Engineer: The target is a YD repeat-containing protein from Pseudomonadota: MSPRFFLSYTGVRLPLQLVEELPEATLRNRNTWFRAEYDAQGALIRVEKIVYGEVEMTHRYTYDSELRLQEAIVTFADEEPQIMRFSEASA

The starting antibody Fv, numbered sequentially along each chain, is: VH: EVKLVESGGGLVQPGGSLKLSCATSGFTFSSNFMYWVRQNSEKRLEWVAFIHKKGKSKFYADIVKGRFTISRDNAKNTLYLQMSRLKSEDTAMYYCTRDERPSPREEYTDRHFSDWGQGTLVTVSA VL: DIQMTQTTSSLSASLGDRVTISCRASQDIYGALNWYQQKPDGTVKLLIFYASKLWSGVPSRFSGSGSGTDYSLTISNLEQEDIATYFCQQSDMFPLTFGGGTKLEIL

Predicted structure:
């Protein structure tokens, strides 16, 4: 699917809840914006936070067969990835 | 205490060059986005240049592109502005400014000029 | 480029008054609007960021509001130290741009 672009996100939950969609033509020279990528089922699989033209943060999401979030890999620029795993069985 | 101290201003002829410096202290320079902003004799403020905290991305006002170069030395906590082919309209007080909120963890934050130096005067006159 | 317009270039007011300074953007800036105070000695300080958020250490008599293209700074209970020029500035897109300033004088 084609990437989508957003101004921000809300809340503290993962996957990020992106808000205020932006047309691609308006992205050049923006302060901060987000690029979102989706799989064929429409699930959010990748988010990049762009600050003054450079990626500052990337999220990558993996889902189980029931489309529940299984893993999030969060990478801040120049830092090691942080891996978060989610288990419904431990609840 | 955050301090930003500009230097290197002076009188220069049209077509000349100057290099401005901004010595900084009281904050982690390498974590901050840095800017040059100028104010002309009519008191109009104009953003001149931006440099990312890592130094890769730079943006310039159209009227200075190709003539001015912003740079930084994170080991010396110093910001620079190399000005070439100066014109009379470049006459202004040049301020060094910083954006103290370079946090990648913020959901969305506006950028701003949180601290300003005292300025250094550049006069371009025949 | 996004033009920022402050139509009032100077204001006179009395101590204790409430004044409102307006700023208009040539297009939607999504709240990315900052206000600065420049004292007569040239010192510049941030007052308000992201339209309405008060910067640390700034007196609560300063407040900001607005959205879209129309923004304002309100100063309540004017004090002598509020003699200054006030500038709006947008941070939505490069080039970053300022309003022309509003000079406040206290009678």
């Amino acid at each position: 699917m084609s990437p989508r672009f957003f101004l921000s996100y809300t809340g503290v939950r993962l996957p990020l809840q992106l808000v205020e969609e932006l047309p691609e033509a308006t992205l050049r020279n923006r302060n901060t914006w987000f690029r979102a990528e989706y799989d064929a089922q429409g699930a959010l699989i990748r988010v990049e936070k762009i600050v003054y033209g450079e990626v500052e943060m990337t999220h990558r999401y993996t889902y189980d067969s029931e489309l529940r979030l299984q893993e999030a890999i969060v990478t801040f620029a120049d830092e090691e990835p942080q891996i978060m795993r989610f288990s419904e069985a431990s609840a | 205490e955050v301090k930003l101290v500009e230097s290197g201003g002076g009188l220069v002829q049209p077509g000349g060059s100057l290099k401005l410096s901004c010595a900084t202290s009281g904050f982690t320079f390498s974590s901050n986005f840095m800017y040059w902003v100028r104010q002309n004799s009519e008191k109009r403020l104009e953003w001149v240049a931006f440099i990312h905290k890592k130094g890769k991305s730079k943006f310039y006002a159209d009227i200075v592109k190709g003539r001015f170069t912003i740079s930084r030395d994170n080991a010396k906590n110093t910001l620079y502005l190399q000005m070439s082919r100066l014109k009379s309209e470049d006459t202004a007080m040049y301020y060094c400014t910083r954006d103290e909120r370079p946090s990648p963890r913020e959901e969305y934050t506006d950028r701003h000029f949180s601290d300003w130096g005292q300025g250094t005067l550049v006069t371009v006159s025949a | 480029d996004i033009q920022m317009t402050q139509t009032t270039s100077s204001l006179s007011a009395s101590l204790g008054d409430r004044v409102t300074i307006s700023c208009r953007a040539s297009q939607d800036i999504y709240g990315a609007l900052n206000w600065y105070q420049q004292k007569p000695d040239g010192t510049v300080k941030l007052l308000i960021f992201y339209a309405s958020k008060l910067w640390s250490g700034v007196p609560s008599r300063f407040s900001g509001s607005g959205s879209g293209t129309d923004y304002s700074l309100t100063i309540s209970n004017l004090e002598q130290e509020d003699i200054a020029t006030y500038f709006c500035q947008q941070s939505d897109m490069f080039p970053l741009t300022f309003g022309g300033g509003t000079k406040l004088e206290i009678l």

Analyst: Every structure and outcome here is a computed prediction, not a measurement.

Engineer: Does predicted binding survive VH F50L intact?

Analyst: Yes, intact. In CDR-H2, leucine rests against target Tyr52 as phenylalanine does, so this contact seems not to need an aromatic ring. With no gain, the starting sequence remains the working design.

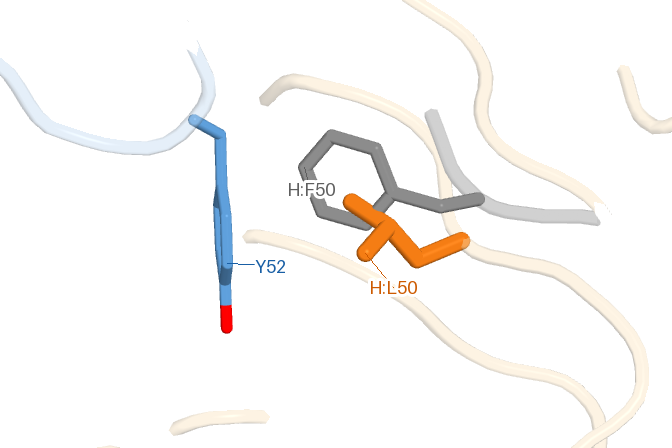
VH F50L beside target Tyr52, with the old side chain gray, the new one orange and the target blue. In every panel, a dashed line is a polar contact in that particular model; the text follows the consensus of the predictions, so the two can differ.

Engineer: Does VH F50Y hurt predicted binding?

Analyst: No, it is essentially unchanged. Tyrosine also lies against target Tyr52, so an added hydroxyl appears tolerable, although VH Lys54 loses its salt bridge to target Asp78. Phenylalanine stays.

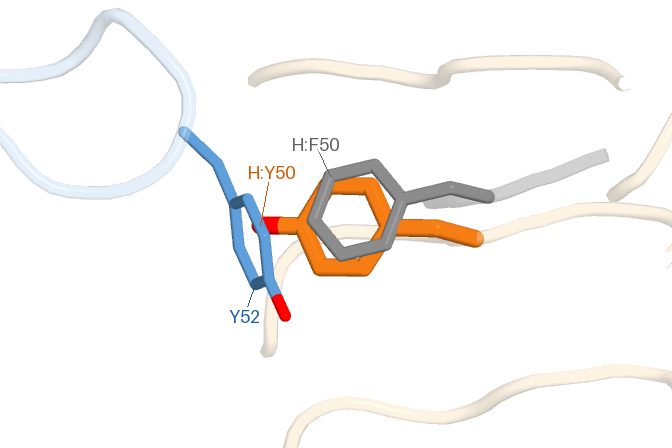
VH F50Y with target Tyr52.

Engineer: In the model, do VH K54W and K56D together tighten or loosen the complex?

Analyst: Neither. In CDR-H2, position 54 trades its salt bridge to target Asp78 for contact with target Ala77, while Asp56 puts a negative charge near target Glu54, which the lysine leans against. That sounds costly, but new contacts elsewhere, including VH Thr109 with target Thr32, may compensate. Neither mutation is kept.

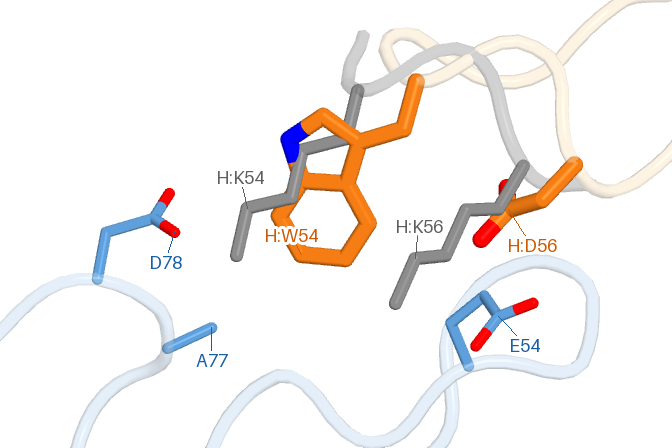
VH K54W and K56D with target Glu54, Ala77 and Asp78.

Engineer: Is VH K53R predicted to be a favourable change?

Analyst: It is neutral. The CDR-H2 lysine pairs with target Glu56, and arginine's broad charged tip reaches target Asp78 as well. The chemistry suits this acidic patch but brings no clear gain, so the working design stands.

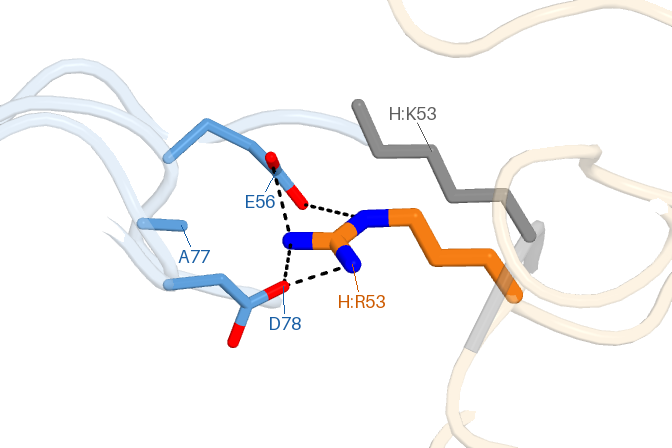
VH K53R with target Glu56, Ala77 and Asp78.

Engineer: How would predicted binding shift with VL F94E?

Analyst: It would probably not shift. This CDR-L3 position keeps its main-chain hydrogen bond to target Asn29 and its contact with target Tyr52, to which glutamate adds a hydrogen bond. The phenyl ring looks dispensable, but the mutation is not adopted.

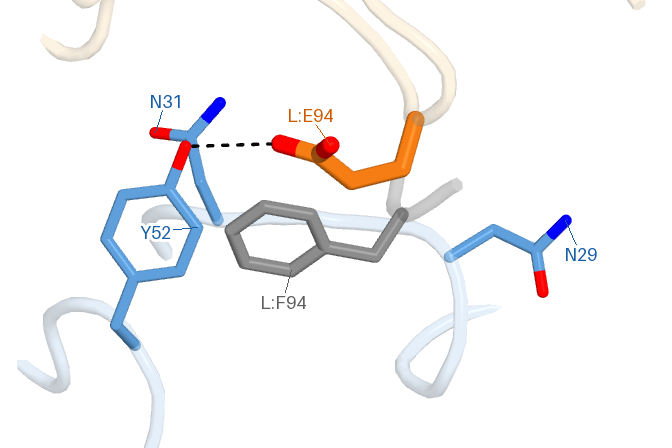
VL F94E with target Asn29, Asn31 and Tyr52.

Engineer: State whether VH P104I with VL Y30G and S91N is predicted to be favourable or unfavourable.

Analyst: Unfavourable. In the working design, VH Pro104 in CDR-H3 meets target Phe76, VL Tyr30 in CDR-L1 meets target Leu7, and VL Ser91 grazes target Asn31. The variant cannot be placed reliably on the target, so its contacts offer no explanation. All three are dropped.

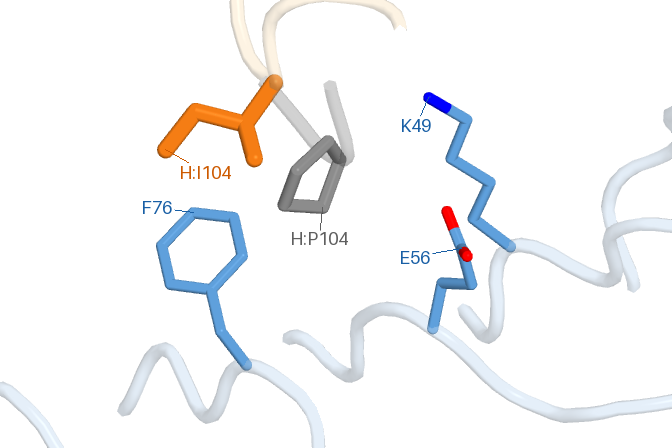
VH P104I, laid onto the earlier design's pose, with target Lys49, Glu56 and Phe76.

Engineer: Does predicted binding survive VH R105W and T109N intact?

Analyst: Yes, and it improves. In CDR-H3, Arg105 touches only target Phe76, whereas tryptophan spreads across target Met57, His59, Val74, Phe76 and Met84, and its backbone bonds to target Tyr9. A large ring plausibly suits this mostly hydrophobic surface better than a charge. VH Asn109 turns a glancing touch on target Thr32 into firm contact and hydrogen-bonds to target Asn31. Either may contribute, and both enter the working design.

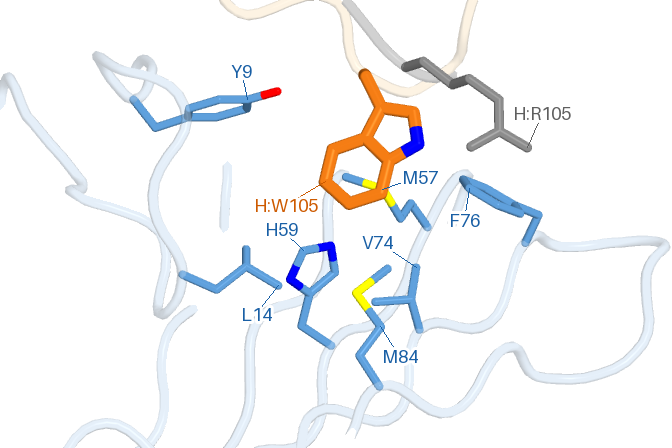
VH R105W with target Tyr9, Leu14, Met57, His59, Val74, Phe76 and Met84.

Engineer: Does VH W105Y hurt predicted binding?

Analyst: Yes, it hurts. Tyrosine keeps the backbone bond to target Tyr9, but of the hydrophobic patch it covers only target Phe76. VH Arg101 also loses a salt bridge to target Glu56. This lone change suggests that tryptophan's breadth matters, and it stays.

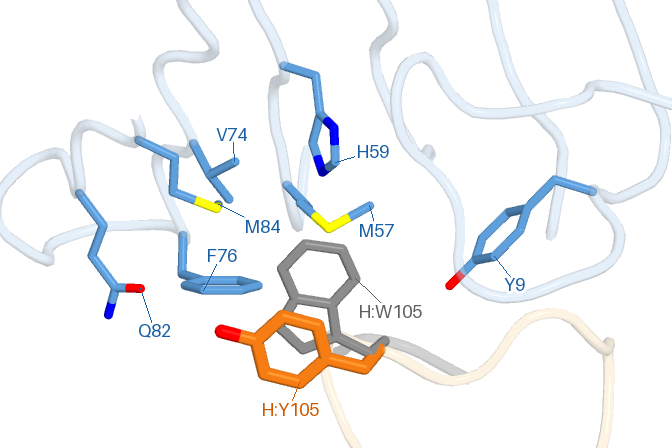
VH W105Y with target Tyr9, Met57, His59, Val74, Phe76, Gln82 and Met84.

Engineer: Does VL Y30K tighten or loosen the modelled complex?

Analyst: It loosens it. Lysine still reaches target Leu7, but a flexible, charged chain is probably a poorer partner for leucine than a ring. The main-chain bond between VL Asp92 and target Asn31 also disappears. Tyrosine is retained.

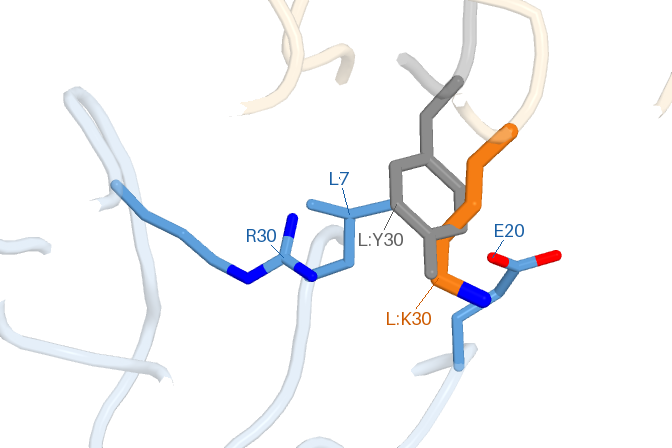
VL Y30K with target Leu7, Glu20 and Arg30.

Engineer: Are VH D99S and P104Y together a favourable change in the predictions?

Analyst: No, unfavourable. In CDR-H3, Ser99 gives up a faint contact with target Tyr52. Tyr104 preserves proline's contacts with target Lys49, Glu56 and Phe76, and adds a hydrogen bond to the backbone of target Ala77. These contacts do not explain the decline, and the pair is discarded.

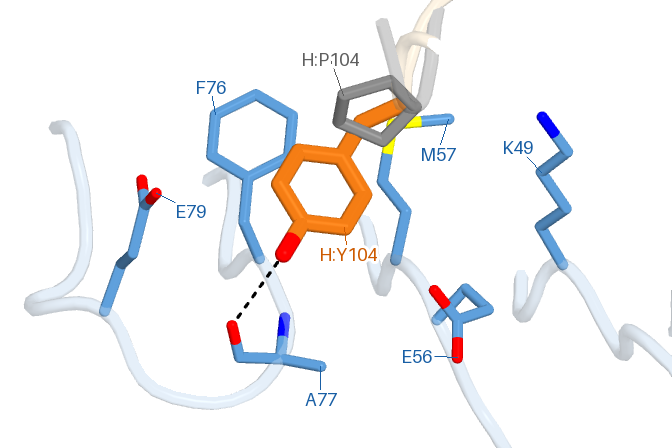
VH P104Y with target Lys49, Glu56, Met57, Phe76, Ala77 and Glu79.

Engineer: How would predicted binding shift with VH K53R, S57T and P104F?

Analyst: It would probably strengthen. Arg53 replaces a marginal touch on target Glu56 with salt bridges to it and target Asp78. Thr57 keeps serine's hydrogen bonds to target Glu54. Phe104 leaves target Lys49 and Glu56 to lie across target Val74, Phe76 and Met84, a natural setting for a nonpolar ring. K53R alone was neutral on the starting design, but the credit here cannot be divided. All three join the working design.

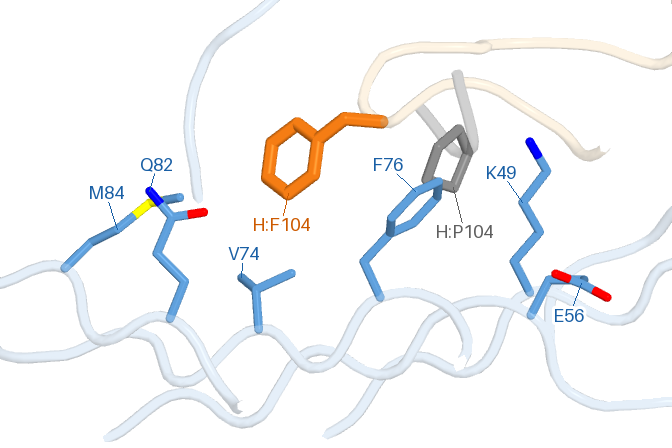
VH P104F with target Lys49, Glu56, Val74, Phe76, Gln82 and Met84.

Engineer: State whether VL D92S is favourable or unfavourable for predicted binding.

Analyst: Unfavourable. Serine preserves CDR-L3's main-chain bond to target Asn31 but cannot form aspartate's salt bridge with target Arg30. Losing that charge pair is the likely cost, though some CDR-H3 contacts also fall away. Aspartate stays.

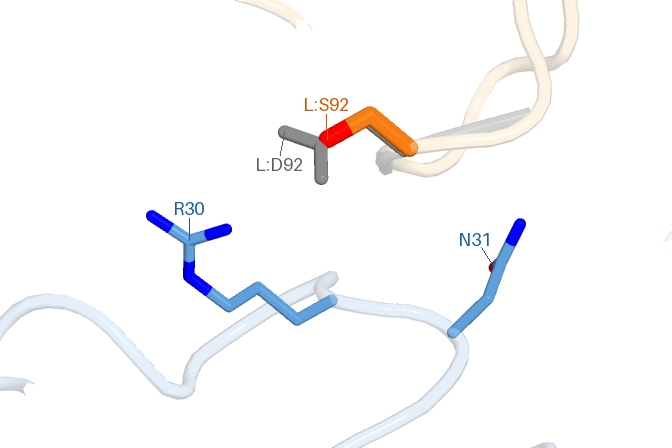
VL D92S with target Arg30 and Asn31.

Engineer: Does predicted binding survive VH P102L with VL D92H intact?

Analyst: No, it weakens greatly. VH Pro102 sits against target Val51 and Glu56, while leucine merely brushes target Phe76. VL His92 offers target Arg30 a hydrogen bond in place of the salt bridge. The lost charge pair and a less rigid CDR-H3 may both contribute. Neither mutation is kept.

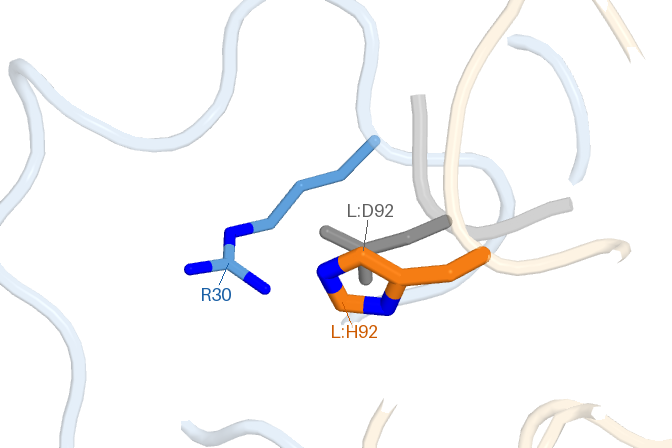
VL D92H with target Arg30.

Engineer: Does VH E106V hurt predicted binding?

Analyst: No, it is essentially unchanged. Valine gives up this CDR-H3 position's salt bridge to target Lys49 but keeps the backbone hydrogen bond to it. This charge pair appears expendable, yet the swap gains nothing, so glutamate remains.

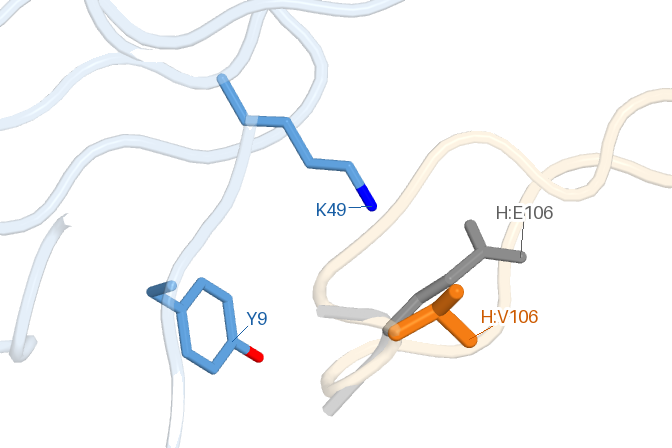
VH E106V with target Tyr9 and Lys49.

Engineer: In the model, do VL S91K, D92Y and F94P tighten or loosen the complex?

Analyst: They loosen it greatly. The original CDR-L3 residues use their backbones to bond to target Asn29 and Asn31, and Asp92 pairs with target Arg30. The variant has no dependable placement, so any cause is conjecture, but tyrosine removes the charge and proline lacks a backbone NH. The working design stands.

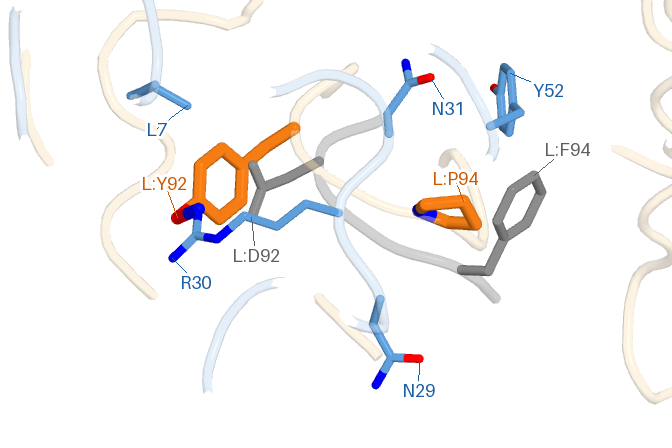
VL D92Y and F94P with target Leu7, Asn29, Arg30, Asn31 and Tyr52.

Engineer: Is VL F94T predicted to be a favourable change?

Analyst: Yes, favourable. Like phenylalanine, threonine bonds through its main chain to target Asn29 and touches target Tyr52. A compact side chain may fit more easily, but no new contact explains the gain. It goes into the working design.

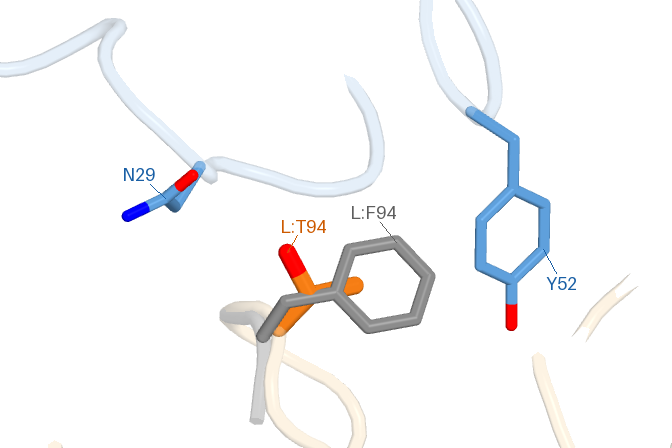
VL F94T with target Asn29 and Tyr52.

Engineer: How would predicted binding shift with VH K54T and R101L plus VL L96K?

Analyst: It would likely weaken. VH Thr54 exchanges the salt bridge to target Asp78 for a hydrogen bond to target Glu54. VH Leu101 keeps contact with target Ala77 and adds target Phe76, but forfeits the salt bridge to target Glu79. VL Lys96 hydrogen-bonds to target Tyr52, which leucine only skims. Removing positive charge beside the acidic loop may outweigh these additions, though no mutation is isolated. None is kept.

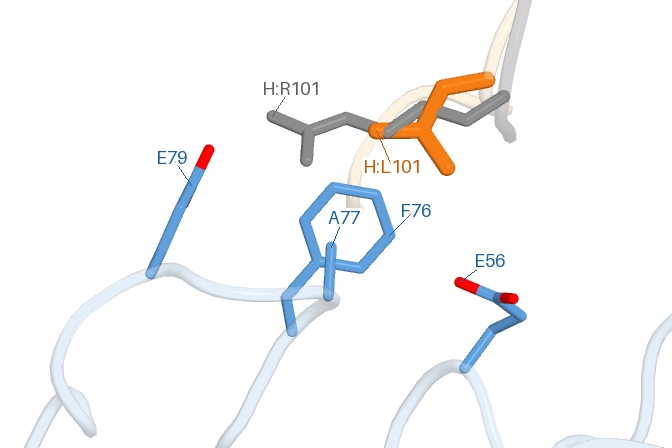
VH R101L with target Glu56, Phe76, Ala77 and Glu79.

Engineer: State whether VH F104P and R111I with VL Y30H are predicted to be favourable or unfavourable.

Analyst: Unfavourable. VH Pro104 keeps target Phe76 but loses target Val74, and VH Trp105 moves into contact with both. VH Ile111 retains target Tyr52 and adds target Asn31, while VL His30 still meets target Leu7. Smaller rings may cover these hydrophobic spots less well, but the cause cannot be singled out. All three are dropped.

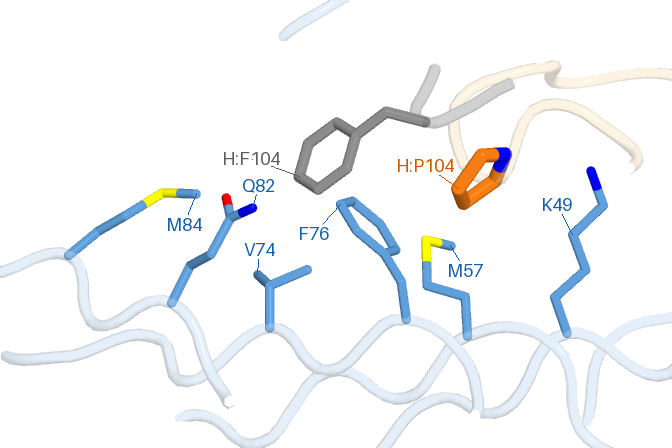
VH F104P with target Lys49, Met57, Val74, Phe76, Gln82 and Met84.

Engineer: Which design is best overall?

Analyst: The one carrying VH K53R, S57T, P104F, R105W and T109N with VL F94T. It is predicted to bind far better than the start, with a confidently modelled interface. Its sequence is: VH: EVKLVESGGGLVQPGGSLKLSCATSGFTFSSNFMYWVRQNSEKRLEWVAFIHRKGKTKFYADIVKGRFTISRDNAKNTLYLQMSRLKSEDTAMYYCTRDERPSFWEEYNDRHFSDWGQGTLVTVSA VL: DIQMTQTTSSLSASLGDRVTISCRASQDIYGALNWYQQKPDGTVKLLIFYASKLWSGVPSRFSGSGSGTDYSLTISNLEQEDIATYFCQQSDMTPLTFGGGTKLEIL

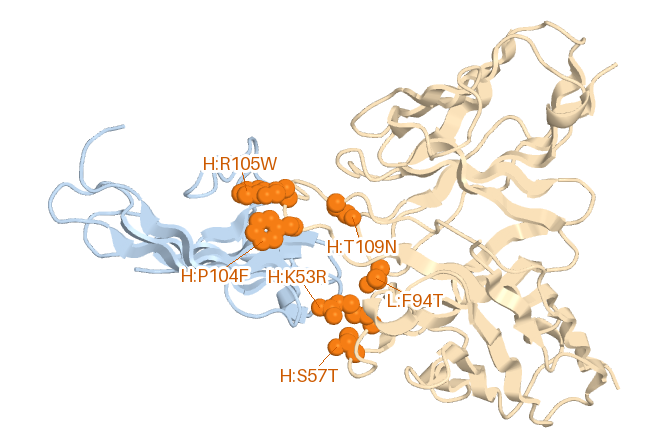
The final complex, target pale blue and binder pale orange, with side chains that differ from the start as orange spheres.

Engineer: What does this target want from a binder?

Analyst: The predictions favour large hydrophobic rings in CDR-H3. In the final model, VH Phe104 covers target Val74 and Phe76, while VH Trp105 lies against target Tyr9, Val12 and Leu14. Tryptophan has the more direct support, since tyrosine alone does worse there.

Target Glu56, Asp78 and Glu79 are met by the positive charges of VH Arg53, Lys54 and Arg101, although Lys54 appears replaceable. VH Thr57 hydrogen-bonds to target Glu54, and VH Asn109 sits against target Asn31 and Thr32. VH Phe33, Tyr35, Phe50 and Phe59 surround target Tyr52, with leucine or tyrosine tolerated at VH position 50.

In VL, the predictions favour tyrosine at 30 against target Leu7, aspartate at 92 against target Arg30, and threonine at 94, with CDR-L3's backbone bonded to target Asn29 and Asn31.

They argue against shrinking VH Trp105, putting lysine at VL 30 or removing the charge at VL 92. Replacing VH Pro102 or putting proline at VL 94 also looks risky, though each appears only alongside other mutations.